# Designing a minibinder against Salinicoccus ComK

Target, competence protein ComK from Salinicoccus: MKNFSFLLHDIKYLEPVHHLEFLSQAIYPHRHEYSILTTDVWLDQLLIHQYGTSLKARRDHLRYVHNIHRLGPIVMDERTNFVLFPLTSSAHRNAFWINLRTILRFSTPENERYQTRIHFSDGTFKDVLFDKKTCEKQYQKTLTVLDRMVKIREYPELYFNVKPTQ

Starting design, a minibinder of 73 residues: MGRIEEFFKRIFREEMKLGRRSGETIEEVAEWLYDAIDFLTDPENPNYPNPEESKARLRRLLEKMLKEARERE

Predicted structure:
């Protein structure tokens, strides 16, 4: 069992599961991996071991820099724009996390049991119980965070109240 | 010992291992473990038909395991 082997840029989503032996799974285009960790804990361990940070540190950054206090997107690797963002709250530390880069669009599924169909760039889809408006809002929030990160890198004195150096 | 208790014991061992590596106190790890019990005993979970009974059993088990862990410190 590998705790950190496949939370890579091609992941589609990380979700809670009601399984007899596992609490979560990671879904990729051609494979999946179960974990005994919840999604939040799995994500935090990856941040700690592969990116030198933590879920807490990323959330603190969102609060202080972006004024985002809940449902904040987590930039895994800013060099590749690898971002996971939540579509559900972290109730029981087991949120649904989705990779920005793999999303094609959201639609309303014909099956009335579900509220939203998430379309992925690999040609697949997933029907979920979260409302489409929330999914779309989270998607736009994530794009906004990424845009701000680029601007902060280019113009740090405008965002951090740092006095100009001479 | 039931299936849910065996599964929860595995969760406990893994979370305690991660917490020690991260420098978390037993009390900090315990908060995560109570959250795991609440997830496992969610009424929407089809695997365990008696969620309130299962929750009570897992909470008693957790308290026992935490007491043993505290005594080892």

The site on ComK centres on a loop running from Val17 to Phe22, flanked by the strand residues Pro16 and Leu23. It extends over Ile36 and Leu37 to a helix bearing Val41 and Gln45, and also takes in a loop carrying His92, Arg93 and Asn94. The binder meets this surface with its first two helices and the loop that follows the second.

Every structure described here is a computed model, and any effect on binding is a prediction that has not been measured. Each round starts from the best design so far and is compared with it. All changes are to the binder.

## 1. I11M

The binder's Ile11, in the first helix, rests against ComK's Leu23 and Ile36. Replacing it with methionine is predicted to be severely damaging, and Ile11 stays.

The variant cannot be placed on the target with confidence, so there are no new contacts to read. Both residues are hydrophobic, which suggests that shape matters here: compact, branched isoleucine may fill the space in a way that long, flexible methionine does not.

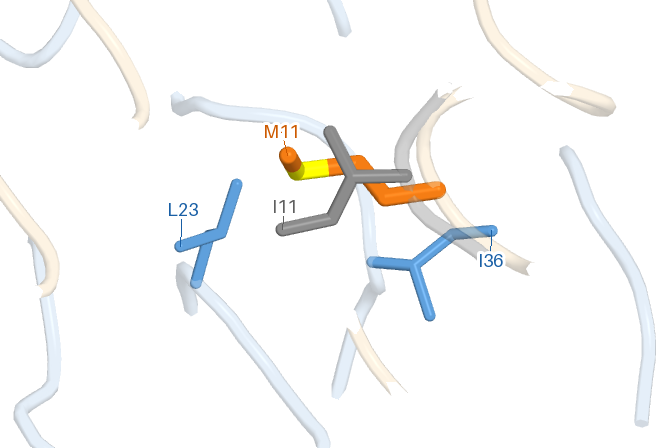
The I11M change beside ComK's Leu23 and Ile36, with the old side chain in gray, the new one in orange and target residues in blue. Only one of the repeated predictions is pictured each time, with dashes for its possible hydrogen bonds; the text counts only contacts that most of the models share.

## 2. R3W

Arg3, near the start of the binder's first helix, only grazes the target's Leu20. Tryptophan in its place is predicted to be highly damaging, and the change is dropped.

No reliable binding arrangement emerges. So faint an original contact does not explain the result, though a bulky aromatic ring may be hard to accommodate at this edge of the interface.

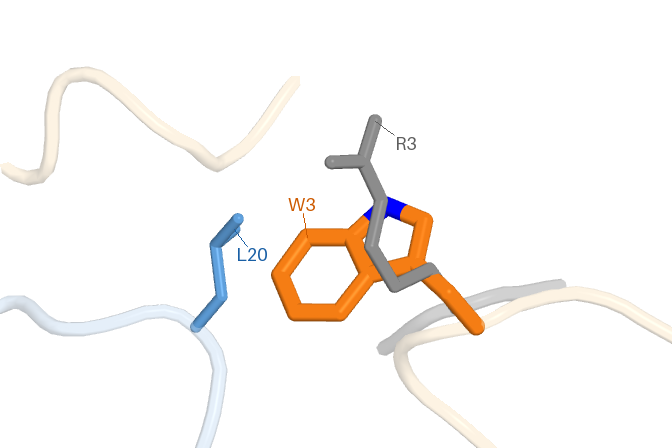
The R3W change, with the target's Leu20.

## 3. L18A and V29T

Leu18, in the binder's first helix, lies against ComK's Leu37 and Gln45, while Val29, in the second helix, has no lasting contact with the target. Together, the changes to alanine and threonine are predicted to be very damaging. Neither is kept.

Ala18 still touches Gln45 and hydrogen-bonds to it through the backbone, but no longer reaches Leu37. Thr29 stays clear of the target. The binder's Ser22 gains a hydrogen bond to ComK's Asp44, while its Phe39 and Pro46 lose touch with Asn94 and His18, respectively. Lost hydrophobic packing is a plausible cause, but polar threonine could also unsettle the binder's fold, and the two effects cannot be separated.

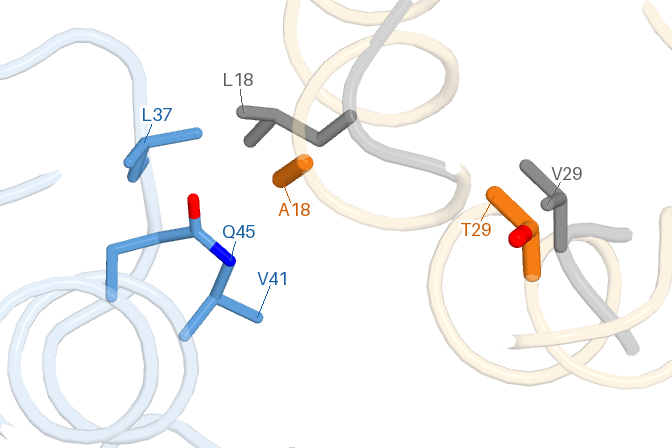
The L18A and V29T changes, with ComK's Leu37, Val41 and Gln45.

## 4. E44Y

Glu44 sits in the loop after the binder's second helix and brushes ComK's His18. The prediction for tyrosine here is that it is strongly damaging, so glutamate remains.

Tyr44 finds no stable partner on the target. As in round 3, the binder's Phe39 comes away from ComK's Asn94, and its Pro46 from His18. The change may disturb how the loop sits while offering no packing in return, but these small shifts hardly account for so large a loss.

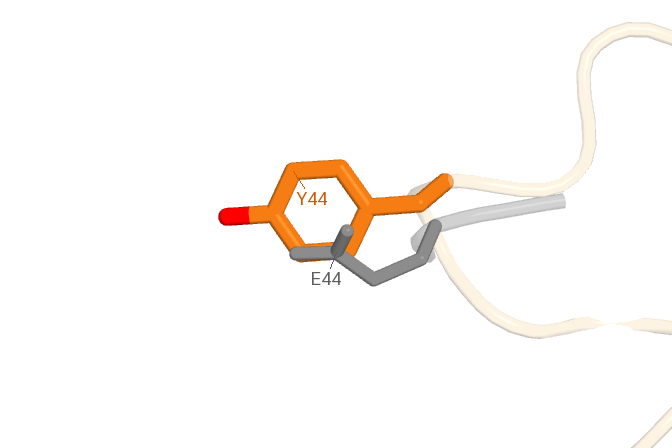
The E44Y change, with no target residue near enough to be drawn.

## 5. R10W

From the first helix, the binder's Arg10 hydrogen-bonds to the backbone of ComK's Glu21 and leans on Ile36. A tryptophan at this position is predicted to be badly damaging and is not adopted.

The model gives no trustworthy placement for the variant. Arginine can lay its flexible stem along a hydrophobic residue while its tip reaches a polar group, and a broad, rigid ring probably cannot fit the same space.

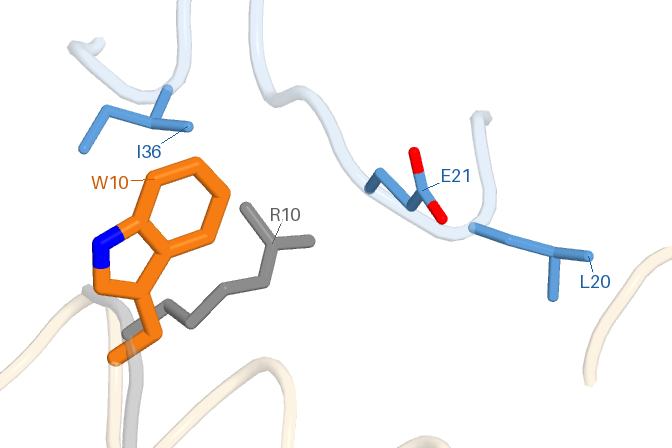
The R10W change among the target's Leu20, Glu21 and Ile36.

## 6. F7R

The ring of the binder's Phe7, also in the first helix, nestles among ComK's Leu20, Glu21, Phe22, Leu23 and Ile36. Exchanging it for arginine is predicted to be severely damaging, and Phe7 is retained.

Where this variant would sit on ComK is uncertain. The likely problem is that a charged group replaces an aromatic ring in largely hydrophobic surroundings, a cost that the nearby Glu21 apparently cannot offset.

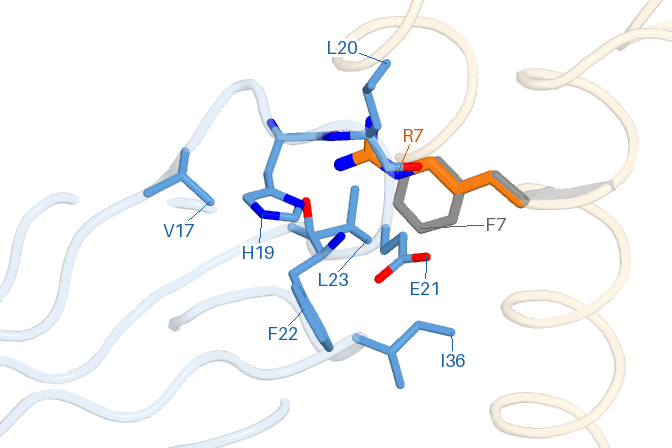
The F7R variant laid onto the earlier design's pose, with ComK residues including Leu20, Glu21, Phe22, Leu23 and Ile36.

## 7. E15P

Glu15, in the binder's first helix, makes only glancing contact with the target's Leu37 and Val41. Proline here is predicted to be advantageous, and this variant becomes the best design so far.

Pro15 settles against ComK's Ile36 and Leu37. The binder's Asp35 also gains packing on Arg93, and its Asp42 on His18. In exchange, its Phe7 leaves the target's Phe22 and Leu23, and its Arg10 gives up the bond to Glu21. Proline usually strains a helix, so the gain may come from putting a small, uncharged residue where a carboxylate faced hydrophobic side chains.

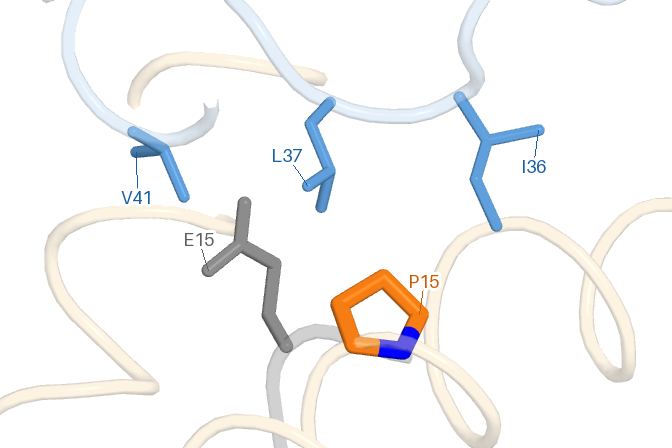
The E15P change beside ComK's Ile36, Leu37 and Val41.

## 8. E24Y

In the loop between the binder's first two helices, Glu24 lies close to ComK's Asp44, which is also negatively charged. The change to tyrosine is predicted to be advantageous. It joins Pro15 in the best design so far.

Tyr24 hydrogen-bonds to the target's Asp44 and packs against Ile48, although the binder's Leu18 loses contact with Gln45. Tyrosine seems well matched to this spot: it removes a charge repulsion, offers the acid a hydroxyl and gives the neighbouring isoleucine a ring to lie against.

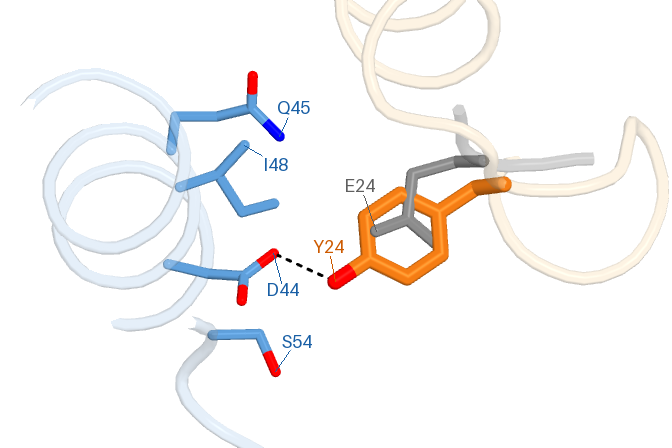
The E24Y change, with the target's Asp44, Gln45, Ile48 and Ser54.

## 9. F39K

Phe39 projects from the binder's second helix into a pocket lined by ComK's Pro16, Val17, His18, Leu23 and His92. Lysine in this position is predicted to be highly damaging, so the change is discarded.

The variant has no dependable position on the target. Lysine would bring a positive charge into a pocket of nonpolar residues and histidines, with no acidic partner among them, and burying that charge is probably costly.

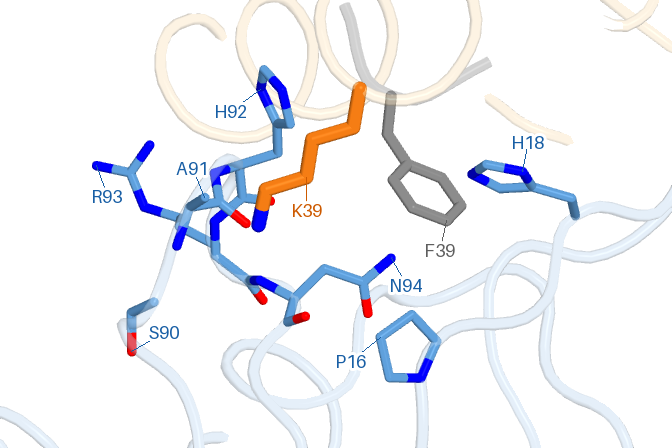
The F39K variant laid onto the earlier design's pose, with ComK residues including Pro16, His18, His92, Arg93 and Asn94.

## 10. E14D and D42S

The binder's Glu14, in the first helix, now touches ComK's Asn3 and Ile36, and its Asp42, just past the second helix, touches His18. Shortening them to aspartate and serine, respectively, is predicted to be strongly damaging. Both changes are set aside.

Asp14 holds no steady contact, and Ser42 only skims His18. The interface shifts as well. The binder's Pro15 leaves ComK's Leu37, and its Ser22 loses Ile48 and now bonds to Gln45 through the backbone instead. Its Phe7 and Tyr24 pick up Ile36 and Val41, respectively. Both new side chains may simply be too short, though neither can be blamed individually.

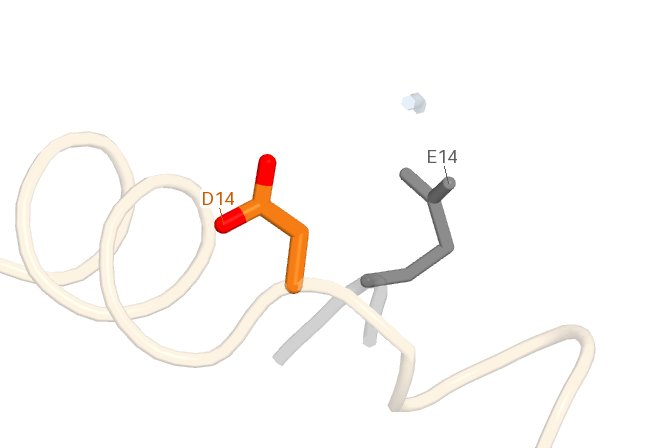
The E14D change, with the old binder laid onto the new pose and no target residue close enough to be drawn.

## 11. L40W

Leu40, in the binder's second helix, rests on the target's Leu23. Tryptophan is predicted to be tolerated here, with no clear gain or loss, and the best design so far keeps leucine.

Trp40 maintains the contact with ComK's Leu23, reaches Glu21 and hydrogen-bonds to the backbone of Phe22. The binder's Ala36 also meets Leu23, and its Leu18 returns to Gln45. A salt bridge that its Arg3 makes with Glu21 in the best design so far is lost. There appears to be room for a large ring, but the extra contacts bring no net benefit.

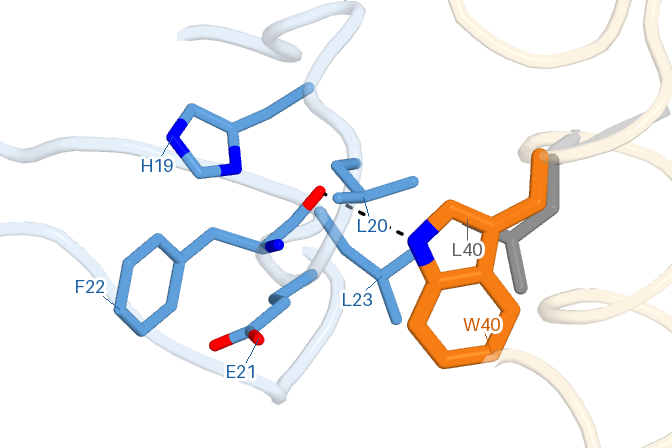
The L40W change alongside ComK's His19 to Leu23.

## 12. R3K and N47I

The binder's Arg3 pairs with ComK's Glu21, and its Asn47, in the loop after the second helix, lies against His19 and Leu20. Lysine at position 3 together with isoleucine at position 47 is predicted to be tolerated. With little to choose between the designs, neither change is carried forward.

Lys3 makes no lasting contact, Ile47 packs on the target's His18 and Leu20, and the binder's Asp42 slips off His18. The salt bridge seems dispensable, unless the new packing compensates for it. Unlike the tryptophan of round 2, lysine keeps position 3 flexible and charged, which may explain the difference.

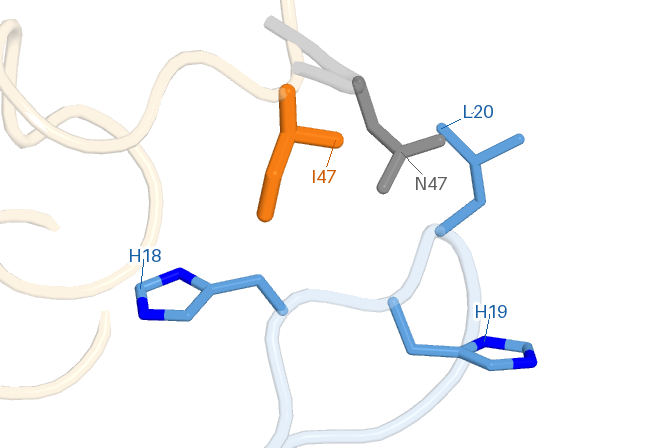
The N47I change beside the target's His18, His19 and Leu20.

## 13. F39M

The binder's Phe39, in its pocket of ComK's Pro16, Val17, His18, Leu23 and His92, now becomes methionine. This is predicted to be tolerated, leaving the design about level, and phenylalanine stays.

Met39 keeps only the contact with His92. The binder's Asn45 gains a hydrogen bond to the backbone of ComK's His19, and its Leu18 touches Gln45. Its Arg3, Glu14 and Glu31 lose links to Glu21, Ile36 and Arg93, respectively. Set beside the lysine of round 9, the result suggests that being uncharged and hydrophobic matters more here than being aromatic.

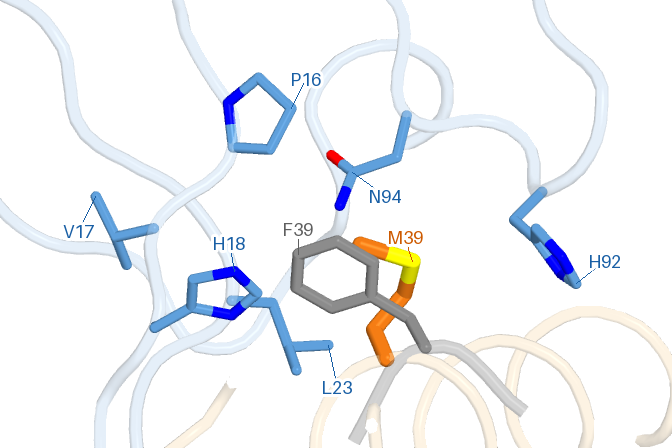
The F39M change, with ComK's Pro16, Val17, His18, Leu23, His92 and Asn94.

## 14. L18F

At this stage the binder's Leu18 sits against ComK's Phe4 and Leu37. Enlarging it to phenylalanine is predicted to be very damaging, and leucine is kept.

Phe18 touches the target's Met1, Phe4 and Gln45, but not Leu37. The binder's Pro15 also loses Leu37, which its Trp32 contacts instead. The larger ring may pry the first helix away from that residue. Alanine in round 3 also lost Leu37, so leucine could be the size that fits, although that round included a second change.

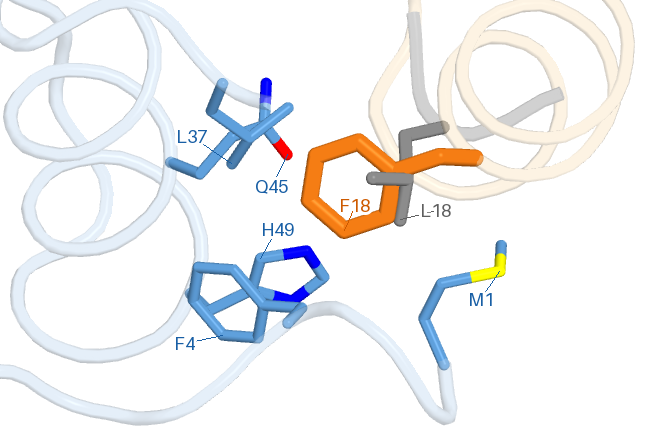
The L18F change among the target's Met1, Phe4, Leu37, Gln45 and His49.

## 15. S22R

Ser22, at the end of the binder's first helix, hydrogen-bonds to ComK's Gln45 and His49 and tucks against Ile48. Arginine here is predicted to be badly damaging, so serine remains.

Arg22 still bonds to Gln45, but merely touches His49 and loses Ile48. Farther away, the binder's Arg3 and Asp42 part from the target's Glu21 and His18, respectively. A small hydroxyl side chain probably allows a close approach to the ComK helix that long, charged arginine prevents.

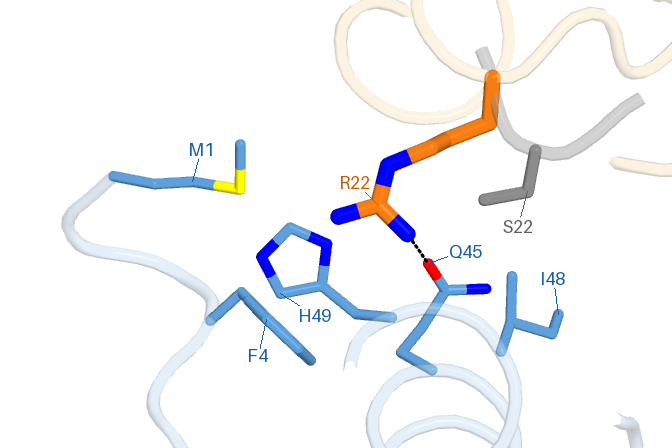
The S22R change, with ComK's Met1, Phe4, Gln45, Ile48 and His49.

## 16. D35E

From the second helix, the binder's Asp35 lies against ComK's His92 and forms a salt bridge with Arg93. Lengthening it to glutamate is predicted to be tolerated, with essentially no effect. The design keeps aspartate.

Glu35 preserves the salt bridge and packs on both target residues. The binder's Leu18 regains Gln45, while its Glu31 loses a backbone hydrogen bond with Arg93 and its Arg3 separates from Glu21. The flexible Arg93 can presumably meet an acid of either length.

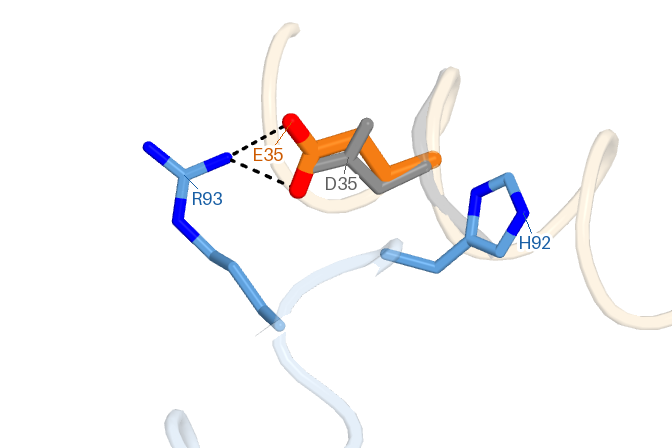
The D35E change beside the target's His92 and Arg93.

## 17. E31D

One helical turn earlier, the binder's Glu31 engages ComK's Arg93 through both a salt bridge and a backbone hydrogen bond. The shorter aspartate is predicted to be tolerated but brings no improvement, and it is not taken up.

Asp31 keeps the hydrogen bond and loses the salt bridge. That charge pair may add little because the binder's Asp35 already pairs with the same arginine.

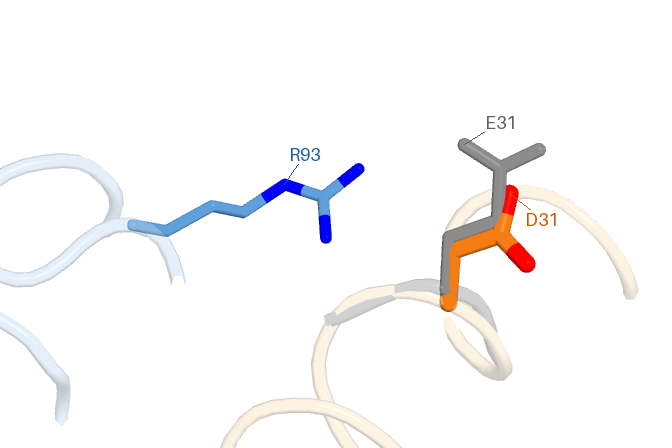
The E31D change, with ComK's Arg93.

## 18. P15T and D42E

The binder's Pro15 rests on ComK's Ile36 and Leu37, and its Asp42 on His18. Changing them to threonine and glutamate, respectively, is predicted to be advantageous, and both are carried forward.

Thr15 has only slight contact with Leu37, while Glu42 both packs against His18 and hydrogen-bonds to it. The binder's Asn45 also bonds to His18, and its Phe7 returns to the target's Phe22 and Leu23, though the salt bridge from its Arg3 to Glu21 disappears. Glutamate's longer reach may help, and threonine may ease strain in the helix while keeping position 15 small and uncharged. Neither change is tested alone, so the credit belongs to the pair.

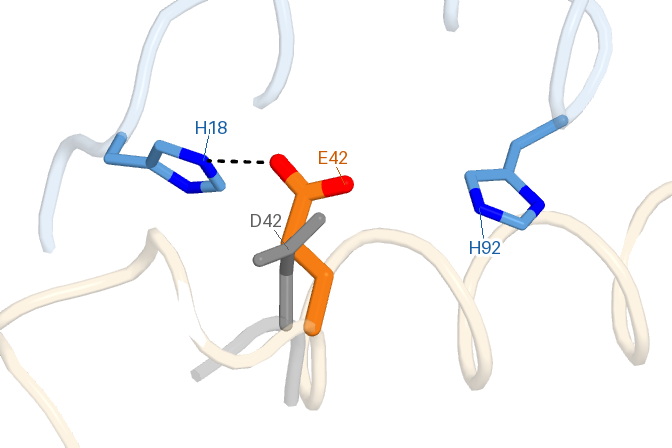
The D42E change, with the target's His18 and His92.

## The resulting design

The best design overall comes from round 18 and differs from the start by E15T, E24Y and D42E. It is predicted to bind far better than the starting design, and its interface is modelled with confidence.

Final sequence: MGRIEEFFKRIFRETMKLGRRSGYTIEEVAEWLYDAIDFLTEPENPNYPNPEESKARLRRLLEKMLKEARERE

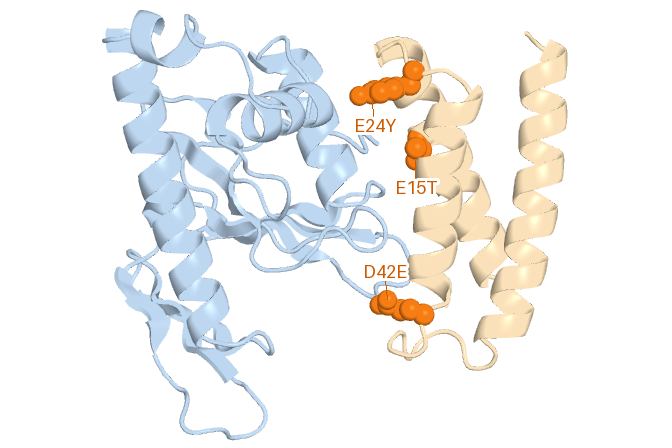
The whole final complex, with ComK in pale blue, the binder in pale orange and the side chains that differ from the start as orange spheres.

## What ComK wants from a binder

The predictions favor a hydrophobic centre over ComK's Leu23 and Ile36, supplied by the binder's Phe7 and Ile11. Binder position 39 needs a nonpolar side chain, with phenylalanine or methionine both serving, and position 40 accepts leucine or tryptophan. Beside the target's Phe4 and Leu37, leucine is the preferred residue at position 18.

Around this centre, the predictions favor closely matched polar groups. The binder's small Ser22 fits against ComK's Gln45 and His49, and its Tyr24 suits Asp44 and Ile48. An acid of either length at position 35 pairs with the target's Arg93. Glutamate at position 42, facing His18, does well together with a small, uncharged residue at position 15. The salt bridges from binder positions 3 and 31 appear optional.

The predictions argue against positive charge at binder positions 7 and 39, and against glutamate facing ComK's Asp44 or the hydrophobic patch at Leu37. They also disfavor methionine at position 11, shortening positions 14 and 42 together, and the bulky replacements tried at positions 3, 10, 18, 22 and 44.